# Mutating a nanobody against a penicillinase repressor

The target is a Flavobacterium protein annotated as a penicillinase repressor, and the sequence used may be just one domain of it. The site is mostly helical, with some loop residues, and mixes nonpolar and charged side chains.

Target sequence: MKPIKTKVTPDQIMALEKLMEQLVDFKPTAISNKVVKSVLEDVADKIHVRYRKIIKSADLFNAKKTIGLELKYHEAASMHTFIQMSLPNIPKEEKAYNDLFKLSNDLHQKLI

Starting nanobody, 119 residues: QVQLQESGGGLVQAGGSLRLSCAASGSISSFDVVGWYRQAPGKLRELVAAITNHGYTIYADSVKGRFTISRDNAKNTVYLQMNSLKAEDTAVYYCNARYWGLYSSGEYWGQGTQVTVSS

Co-folded model of the target and the binder:
């Protein structure tokens, strides 16, 4: 499988870091969703690395900055699934909704 | 609603020092980043310094080595120690606080405090 390459903004990394924190409260019963959680526990480390770099630099304040994110196919698929499960709980008027919705659409296009 | 109140501005001779304070009506530890911007007449507002909730500090190149940002969570206050002041540091200084939440987010500004550096 080819890796999935996407570019994310600092605001998207901030939203992703907060989303990955929600993994502790995600308690799936279906095997497919248990796989999603297990995969994303490793992806959370990749997101945290980008988060730590951004919060140490002026890039946090540059809305036009893009940061490369390379995911294995199953990592991107799991991220897309978890975003889709999470979006209904986020008010549509919130900035994080739009940031995650845009990322979800980009991931979907690259997965199909 | 969070309110931010700046204080400590004023007139100072070049080479002098000032300490700015930004007091928040709520807990400053609930923000991801708190910092200072400045705007001189006819210029765009620019970032001066910021401190994250993890304690990382960020400085504009023009102030590195001269300015120090710090925070006191117990007093809900962020400080900007400005040393070796220059005429080009003359501006209105604004406190800013930002929060990236999933279910809410925000950016808040103070009203500004004038800093004037005379020769």
């Amino acid at each position: 499988m080819k890796p999935i390459k996407t570019k994310v903004t600092p605001d998207q990394i901030m939203a992703l870091e907060k989303l990955m924190e929600q993994l502790v409260d995600f308690k799936p019963t279906a095997i497919s969703n248990k796989v999603v959680k297990s995969v994303l526990e490793d992806v959370a480390d990749k997101i945290h690395v980008r988060y730590r770099k951004i919060i140490k630099s002026a890039d946090l304040f540059n809305a036009k900055k893009t940061i490369g994110l390379e995911l294995k196919y199953h990592e991107a698929a799991s991220m897309h699934t978890f975003i889709q499960m999470s979006l209904p709980n986020i008010p549509k008027e919130e900035k994080a909704y739009n940031d995650l919705f845009k990322l979800s659409n980009d991931l979907h296009q690259k997965l199909i | 609603q969070v309110q931010l109140q700046e204080s400590g501005g004023g007139l100072v001779q070049a080479g002098g020092s000032l300490r700015l304070s930004c007091a928040a009506s709520g807990s400053i530890s609930s923000f991801d980043v708190v910092g200072w911007y400045r705007q001189a007449p006819g210029k765009l507002r620019e970032l001066v310094a910021a401190i994250t909730n993890h304690g990382y500090t960020i400085y504009a190149d023009s102030v590195k080595g001269r300015f120090t940002i710090s925070r006191d969570n117990a007093k809900n206050t962020v400080y900007l120690q400005m040393n070796s002041l220059k005429a080009e540091d003359t501006a209105v200084y604004y406190c800013n606080a930002r929060y990236w939440g999933l279910y809410s987010s925000g950016e808040y500004w103070g009203q500004g405090t004038q800093v004037t550096v005379s020769s």

Residues are numbered sequentially along each chain, not by an antibody scheme. All structures and changes in binding described here are computed predictions, not measurements. Each mutant is built on, and compared with, the current lead, which is initially the starting nanobody.

1. Ile58→Asp, in CDR2, decreases predicted affinity. The isoleucine lies against target Lys56, Ser57, Ala58 and Phe61, whereas aspartate reaches only Lys56, and binder Tyr56 loses its hydrogen bond to target Arg52. A carboxylate probably suits this partly nonpolar patch poorly, even beside a lysine.

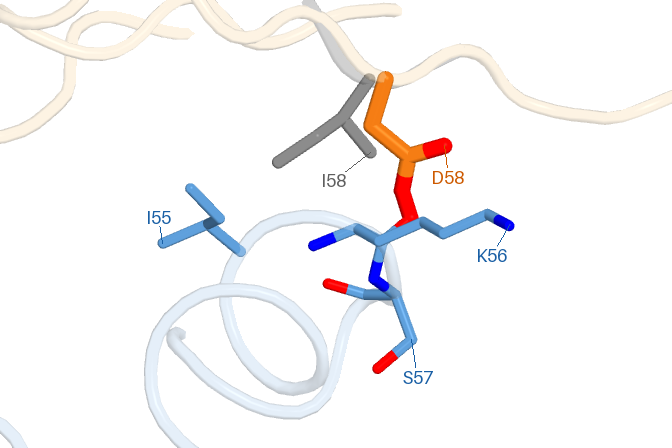
Ile58→Asp near target Ile55, Lys56 and Ser57, with the old binder laid onto the new pose, the old side chain gray, the new one orange and target residues blue. Dashes in these pictures mark polar contacts in a single prediction; the discussion ignores those that don't recur across predictions.

2. Val33→Ile/Leu102→Met has a strongly negative predicted effect. In the lead, Val33 of CDR1 touches target Leu60 and Phe61, while Leu102 of CDR3 rests on target Lys18, Leu19 and Gln22. The mutant cannot be placed reliably on the target. Both substitutions stay hydrophobic, so shape may matter, but neither can be singled out.

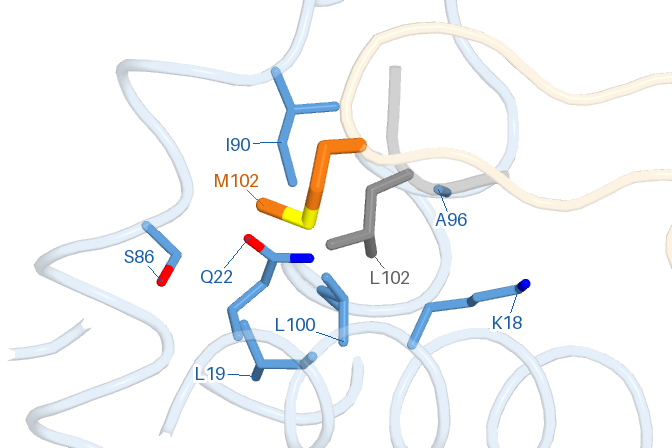
Leu102→Met with nearby target residues, including Lys18, Leu19 and Gln22.

3. With Val33→Phe/Arg98→Glu, predicted affinity decreases sharply. Again no dependable complex emerges. Phenylalanine may crowd target Leu60 and Phe61, and glutamate puts a negative charge where CDR3's Arg98 grazes the acidic target Asp11. Either could be responsible.

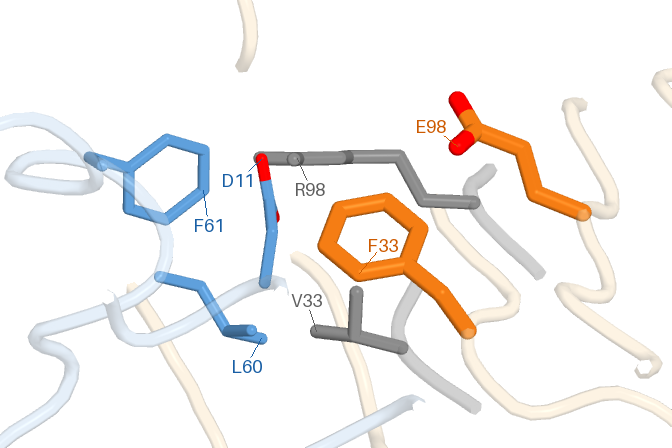
Val33→Phe/Arg98→Glu with target Asp11, Leu60 and Phe61.

4. Ser105→Tyr, in CDR3, also brings a large decrease in predicted affinity. The serine hydrogen-bonds through its backbone to target Glu94. With tyrosine the binding geometry becomes uncertain, perhaps because the ring does not fit where the loop comes so close to the target.

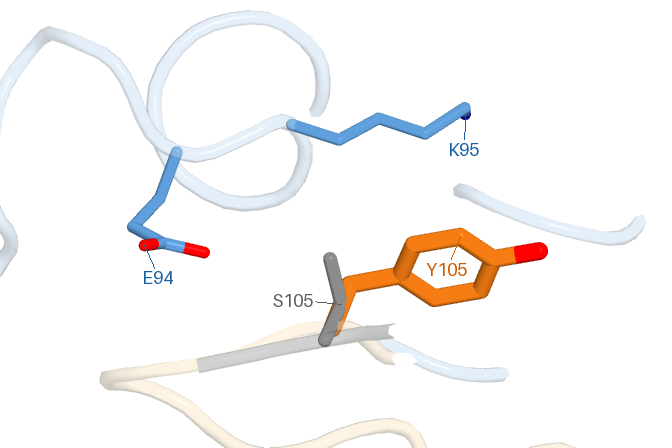
Ser105→Tyr beside target Glu94 and Lys95.

5. For His54→Arg/Tyr103→Phe, the predicted effect is negative. His54 in CDR2 sits against target Tyr51 and Ile55, but arginine finds no lasting partner. In CDR3, phenylalanine keeps the tyrosine's contacts with target Asn89 and Ile90. This casts suspicion on the arginine, although the missing hydroxyl could also matter.

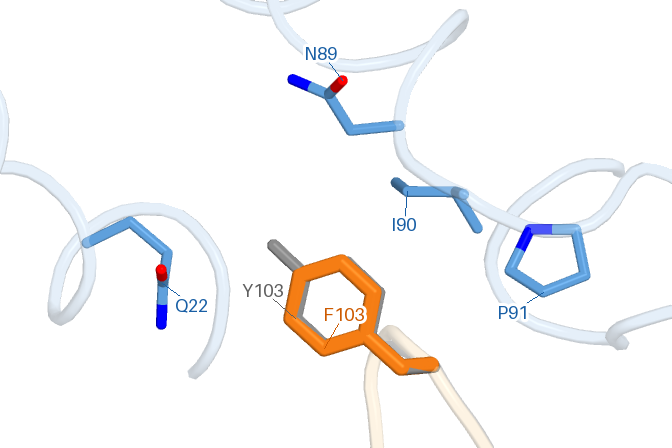
Tyr103→Phe with target Gln22, Asn89, Ile90 and Pro91.

6. Tyr103→Leu decreases predicted affinity. Where tyrosine presses against target Asn89 and Ile90, leucine only brushes them, along with Pro91 and Glu94. A broad aromatic ring seems to cover this surface better than a shorter, branched chain.

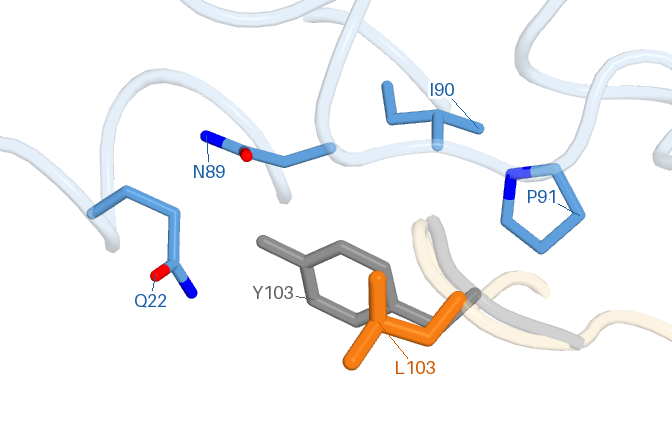
Tyr103→Leu with target Gln22, Asn89, Ile90 and Pro91.

7. Val33→Ala/Thr57→Leu increases predicted affinity and becomes the current lead. Alanine keeps target Phe61 but gives up Leu60, and in CDR2 the leucine makes no steady contact where threonine skimmed target Lys56. Binder Asp32 loses target Met14 and its salt bridge to Lys18, and binder Thr52 loses target Ile55. These losses do not explain the gain, and the credit cannot be divided between the mutations.

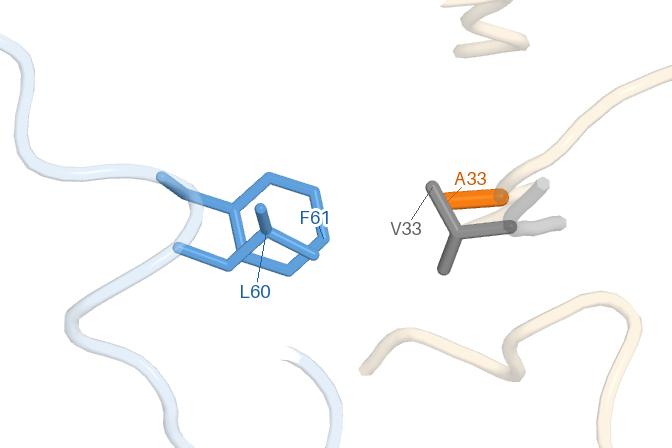
Val33→Ala beside target Leu60 and Phe61.

8. The predicted effect of Gly106→Tyr is positive, and this mutant takes over as lead. Neither residue at this CDR3 position holds a contact with the target. Elsewhere, binder Asp32 regains its salt bridge to target Lys18, the backbone of binder Trp100 hydrogen-bonds to that same lysine, and binder Leu102 reaches target Ile90. Replacing a flexible glycine may steady the loop in a useful shape.

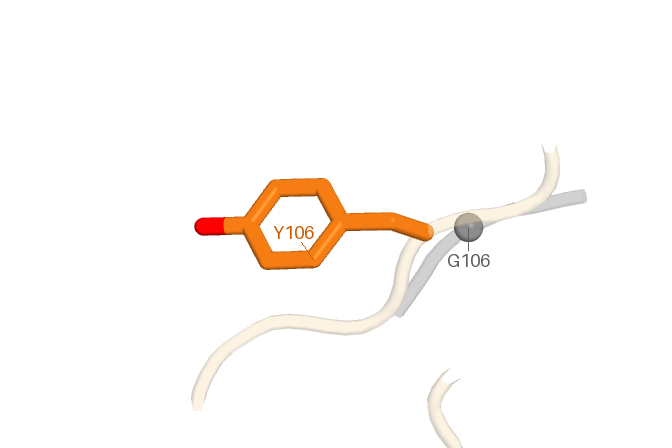
Gly106→Tyr, with no target residue close enough to be drawn.

9. Gly101→Leu, also in CDR3, greatly decreases predicted affinity. The glycine lies in light contact with target Lys18 and Ala96, and the mutant yields no trustworthy pose. There may be no room for leucine, or the loop may need a backbone conformation that glycine adopts most easily.

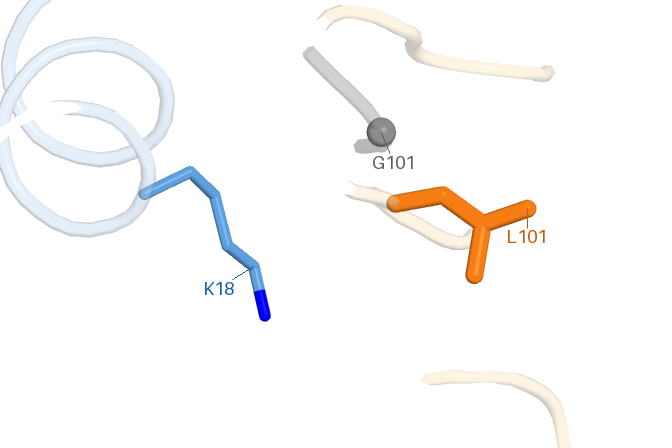
Gly101→Leu next to target Lys18.

10. Predicted affinity increases with Ile58→Val, which is carried forward. Valine keeps the contacts that isoleucine makes in the lead, with target Lys56, Ser57 and Ala58. Binder Thr52 now meets target Phe61 and binder Asn53 hydrogen-bonds to target Tyr51, while binder His54 and Tyr103 lose their packing on target Tyr51 and Gln22, respectively. Trimming a methyl group while staying nonpolar may let CDR2 settle more comfortably.

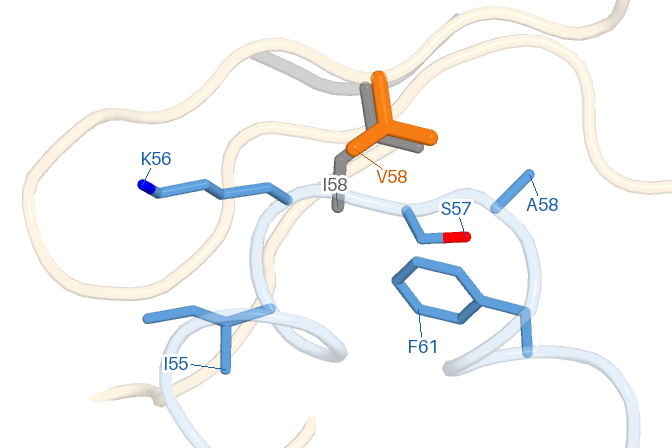
Ile58→Val with target Ile55, Lys56, Ser57, Ala58 and Phe61.

11. Asn53→Ala/Tyr56→Trp, both in CDR2, leaves predicted affinity about the same, so the lead stays. Alanine gives up the hydrogen bond to target Tyr51, while tryptophan covers target Ile55 and Lys56 as tyrosine does. Both mutations may be tolerated, or their effects may cancel.

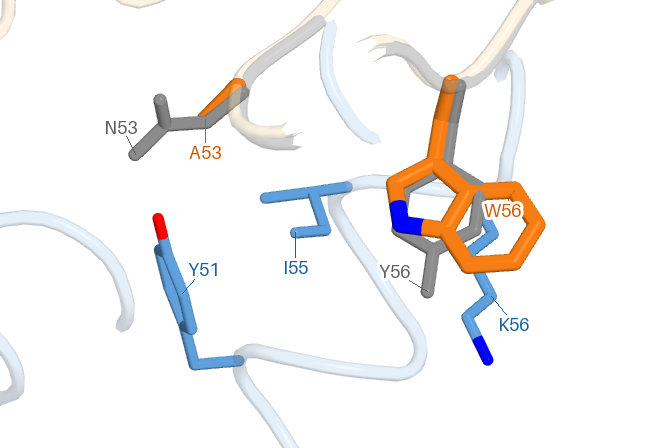
Asn53→Ala/Tyr56→Trp with target Tyr51, Ile55 and Lys56.

12. Val58→Met has a large negative predicted effect. Methionine retains the valine's contacts and adds target Phe61, but binder Thr52 loses its packing on target Ile55 and Phe61 and its hydrogen bond to the Ile55 backbone. The longer side chain appears to gain its contact at its neighbor's expense.

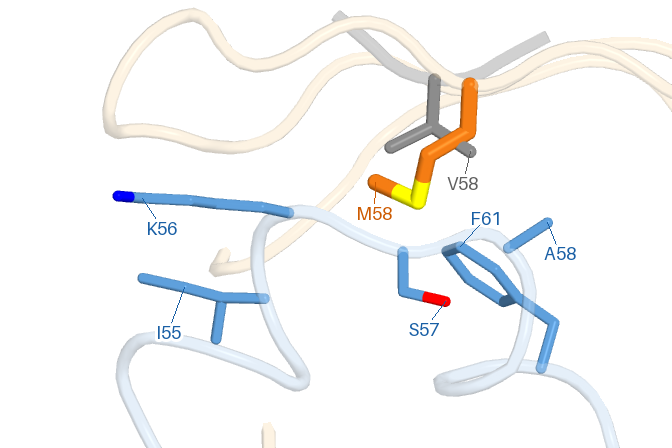
Val58→Met with target Ile55, Lys56, Ser57, Ala58 and Phe61.

13. Tyr56→Asp decreases predicted affinity steeply. Aspartate forms a salt bridge with target Arg52 and still touches Lys56, but no longer covers Ile55. Binder Thr52 and Asn53 lose their hydrogen bonds to the target, and Thr52 leaves target Phe61. An exposed charge pair seems a poor trade for the nonpolar cover that tyrosine or tryptophan supplies.

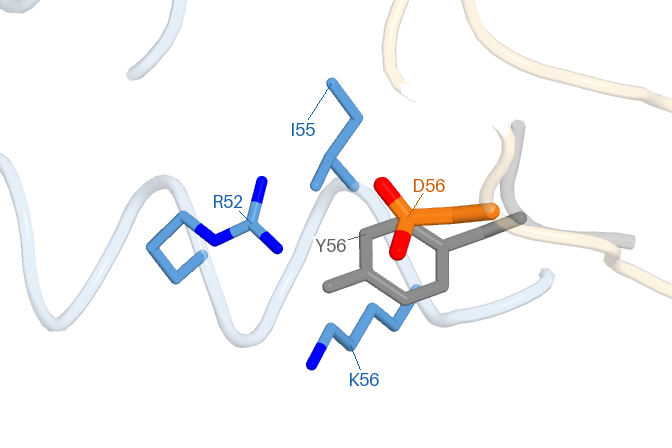
Tyr56→Asp with target Arg52, Ile55 and Lys56.

14. For Arg98→Glu on its own, the predicted effect is strongly negative. In the current lead the arginine forms a salt bridge with target Asp11, despite the like charge of target Lys95 nearby. Glutamate engages neither. Binder Trp100 gains target Phe61 but loses its hydrogen bond to Asp11, and binder Asp32 and Thr52 also shed packing. The acidic Asp11, more than Lys95, appears to set the preferred charge here.

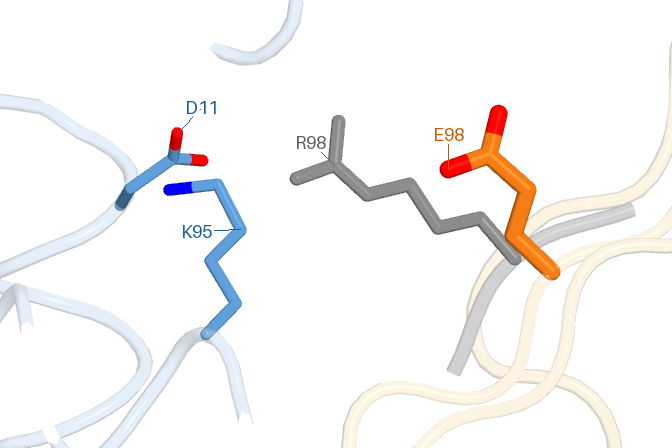
Arg98→Glu with target Asp11 and Lys95.

15. Thr52→Ala, in CDR2, causes a large decrease in predicted affinity. Alanine still touches target Ile55, but cannot hydrogen-bond to its backbone and no longer reaches Phe61. Binder Trp100 also loses its backbone hydrogen bond to target Lys18. Threonine probably fits because it offers both a hydroxyl and a methyl group in little space.

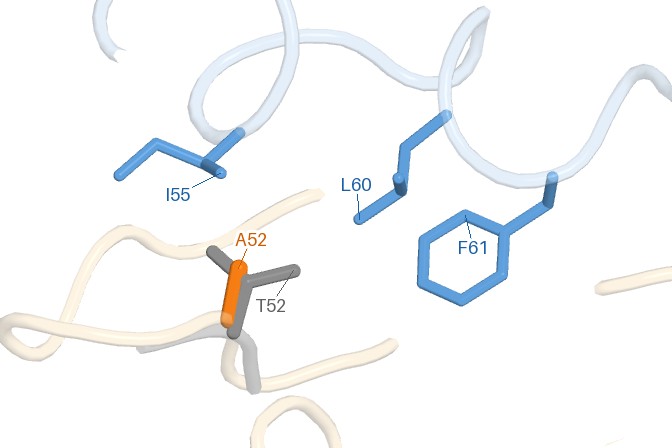
Thr52→Ala with target Ile55, Leu60 and Phe61.

16. The predicted effect of Asn53→Gly is roughly neutral, and the lead is kept. The hydrogen bond to target Tyr51 disappears, while binder His54 moves against target Ile55. Together with mutant 11, this suggests that the bond is dispensable.

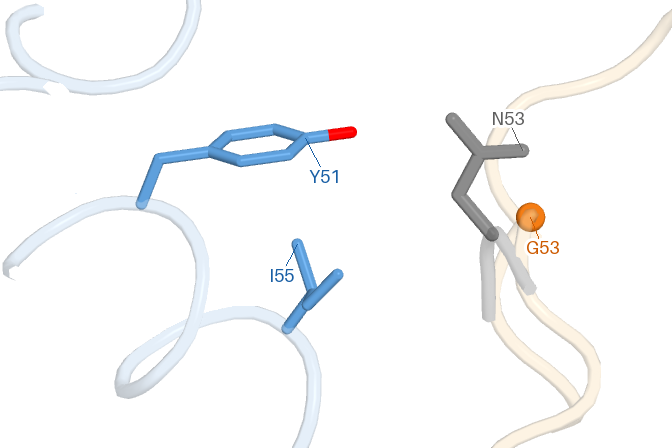
Asn53→Gly near target Tyr51 and Ile55.

17. With His54→Leu/Arg98→Tyr, predicted affinity decreases greatly. Leucine rests on target Ile55, which the histidine by now only skims. Tyrosine, however, forfeits the salt bridge to target Asp11 and just grazes Lys95, and binder Trp100 stops packing on Asp11. Mutant 14 makes the loss of arginine the likelier cause, though the leucine is not tested alone.

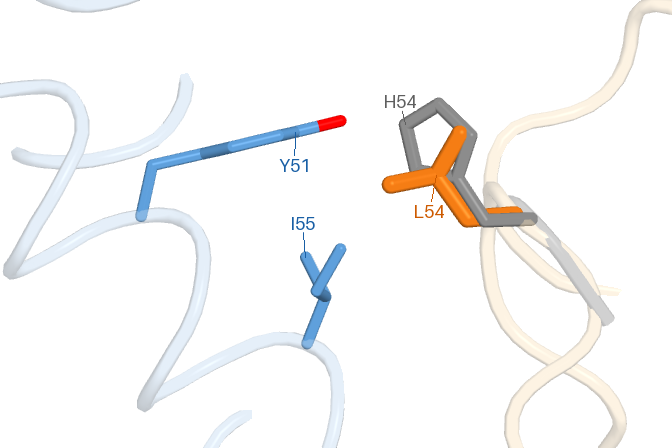
His54→Leu near target Tyr51 and Ile55.

18. Val58→Leu has a strongly negative predicted effect. Leucine trades target Ala58 for Phe61, binder Thr52 loses both its hydrogen bond and its packing with target Ile55, and binder Asp32 leaves target Met14. Since leucine is the same size as the better tolerated isoleucine, shape seems to count: this position appears to prefer a nonpolar side chain that branches next to the backbone.

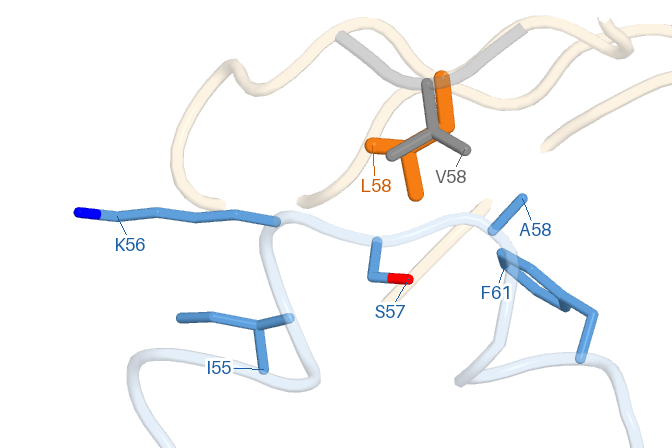
Val58→Leu with target Ile55, Lys56, Ser57, Ala58 and Phe61.

The best design is mutant 10, which carries Val33→Ala/Thr57→Leu/Ile58→Val/Gly106→Tyr. Its predicted affinity is far higher than that of the starting nanobody, and its interface is modelled with confidence.

Final sequence: QVQLQESGGGLVQAGGSLRLSCAASGSISSFDAVGWYRQAPGKLRELVAAITNHGYLVYADSVKGRFTISRDNAKNTVYLQMNSLKAEDTAVYYCNARYWGLYSSYEYWGQGTQVTVSS

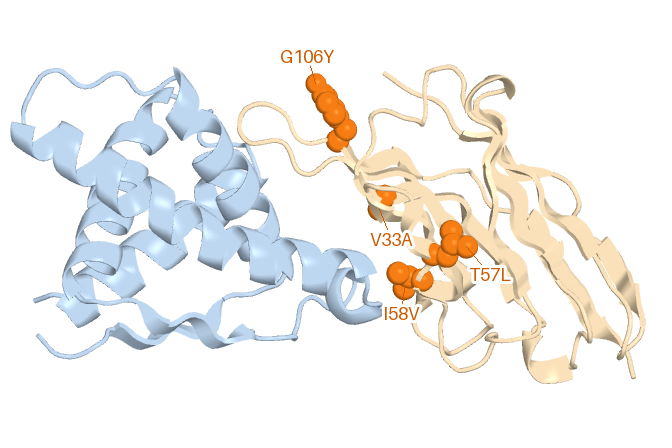
The final complex, with the target pale blue, the binder pale orange and the side chains that differ from the start as orange spheres.

Across the target stretch from Ile55 to Phe61, the predictions favor a close, largely nonpolar fit. That means a compact valine at binder position 58, an aromatic ring at 56, and Thr52 to hydrogen-bond with the target backbone. Binder Ala33, Leu47 and Ala50 also meet target Phe61, although Ala33 is supported only in combination with Leu57. Position 53 is forgiving.

Along CDR3, the predictions favor Arg98 opposite target Asp11, glycine at 101, an aromatic Tyr103 against target Asn89 and Ile90, and a small Ser105 hydrogen-bonded to target Glu94. Tyr106 seems to help indirectly. Binder Asp32, Trp100 and Leu102 hold the target helix around Met14 and Lys18 in the model, but none is mutated on its own.

The changes to avoid, by these predictions, are acidic residues at binder positions 56, 58 and 98, bulky ones at 101 and 105, and methionine or leucine at 58, whose reach toward target Phe61 comes with the loss of Thr52's hold on Ile55.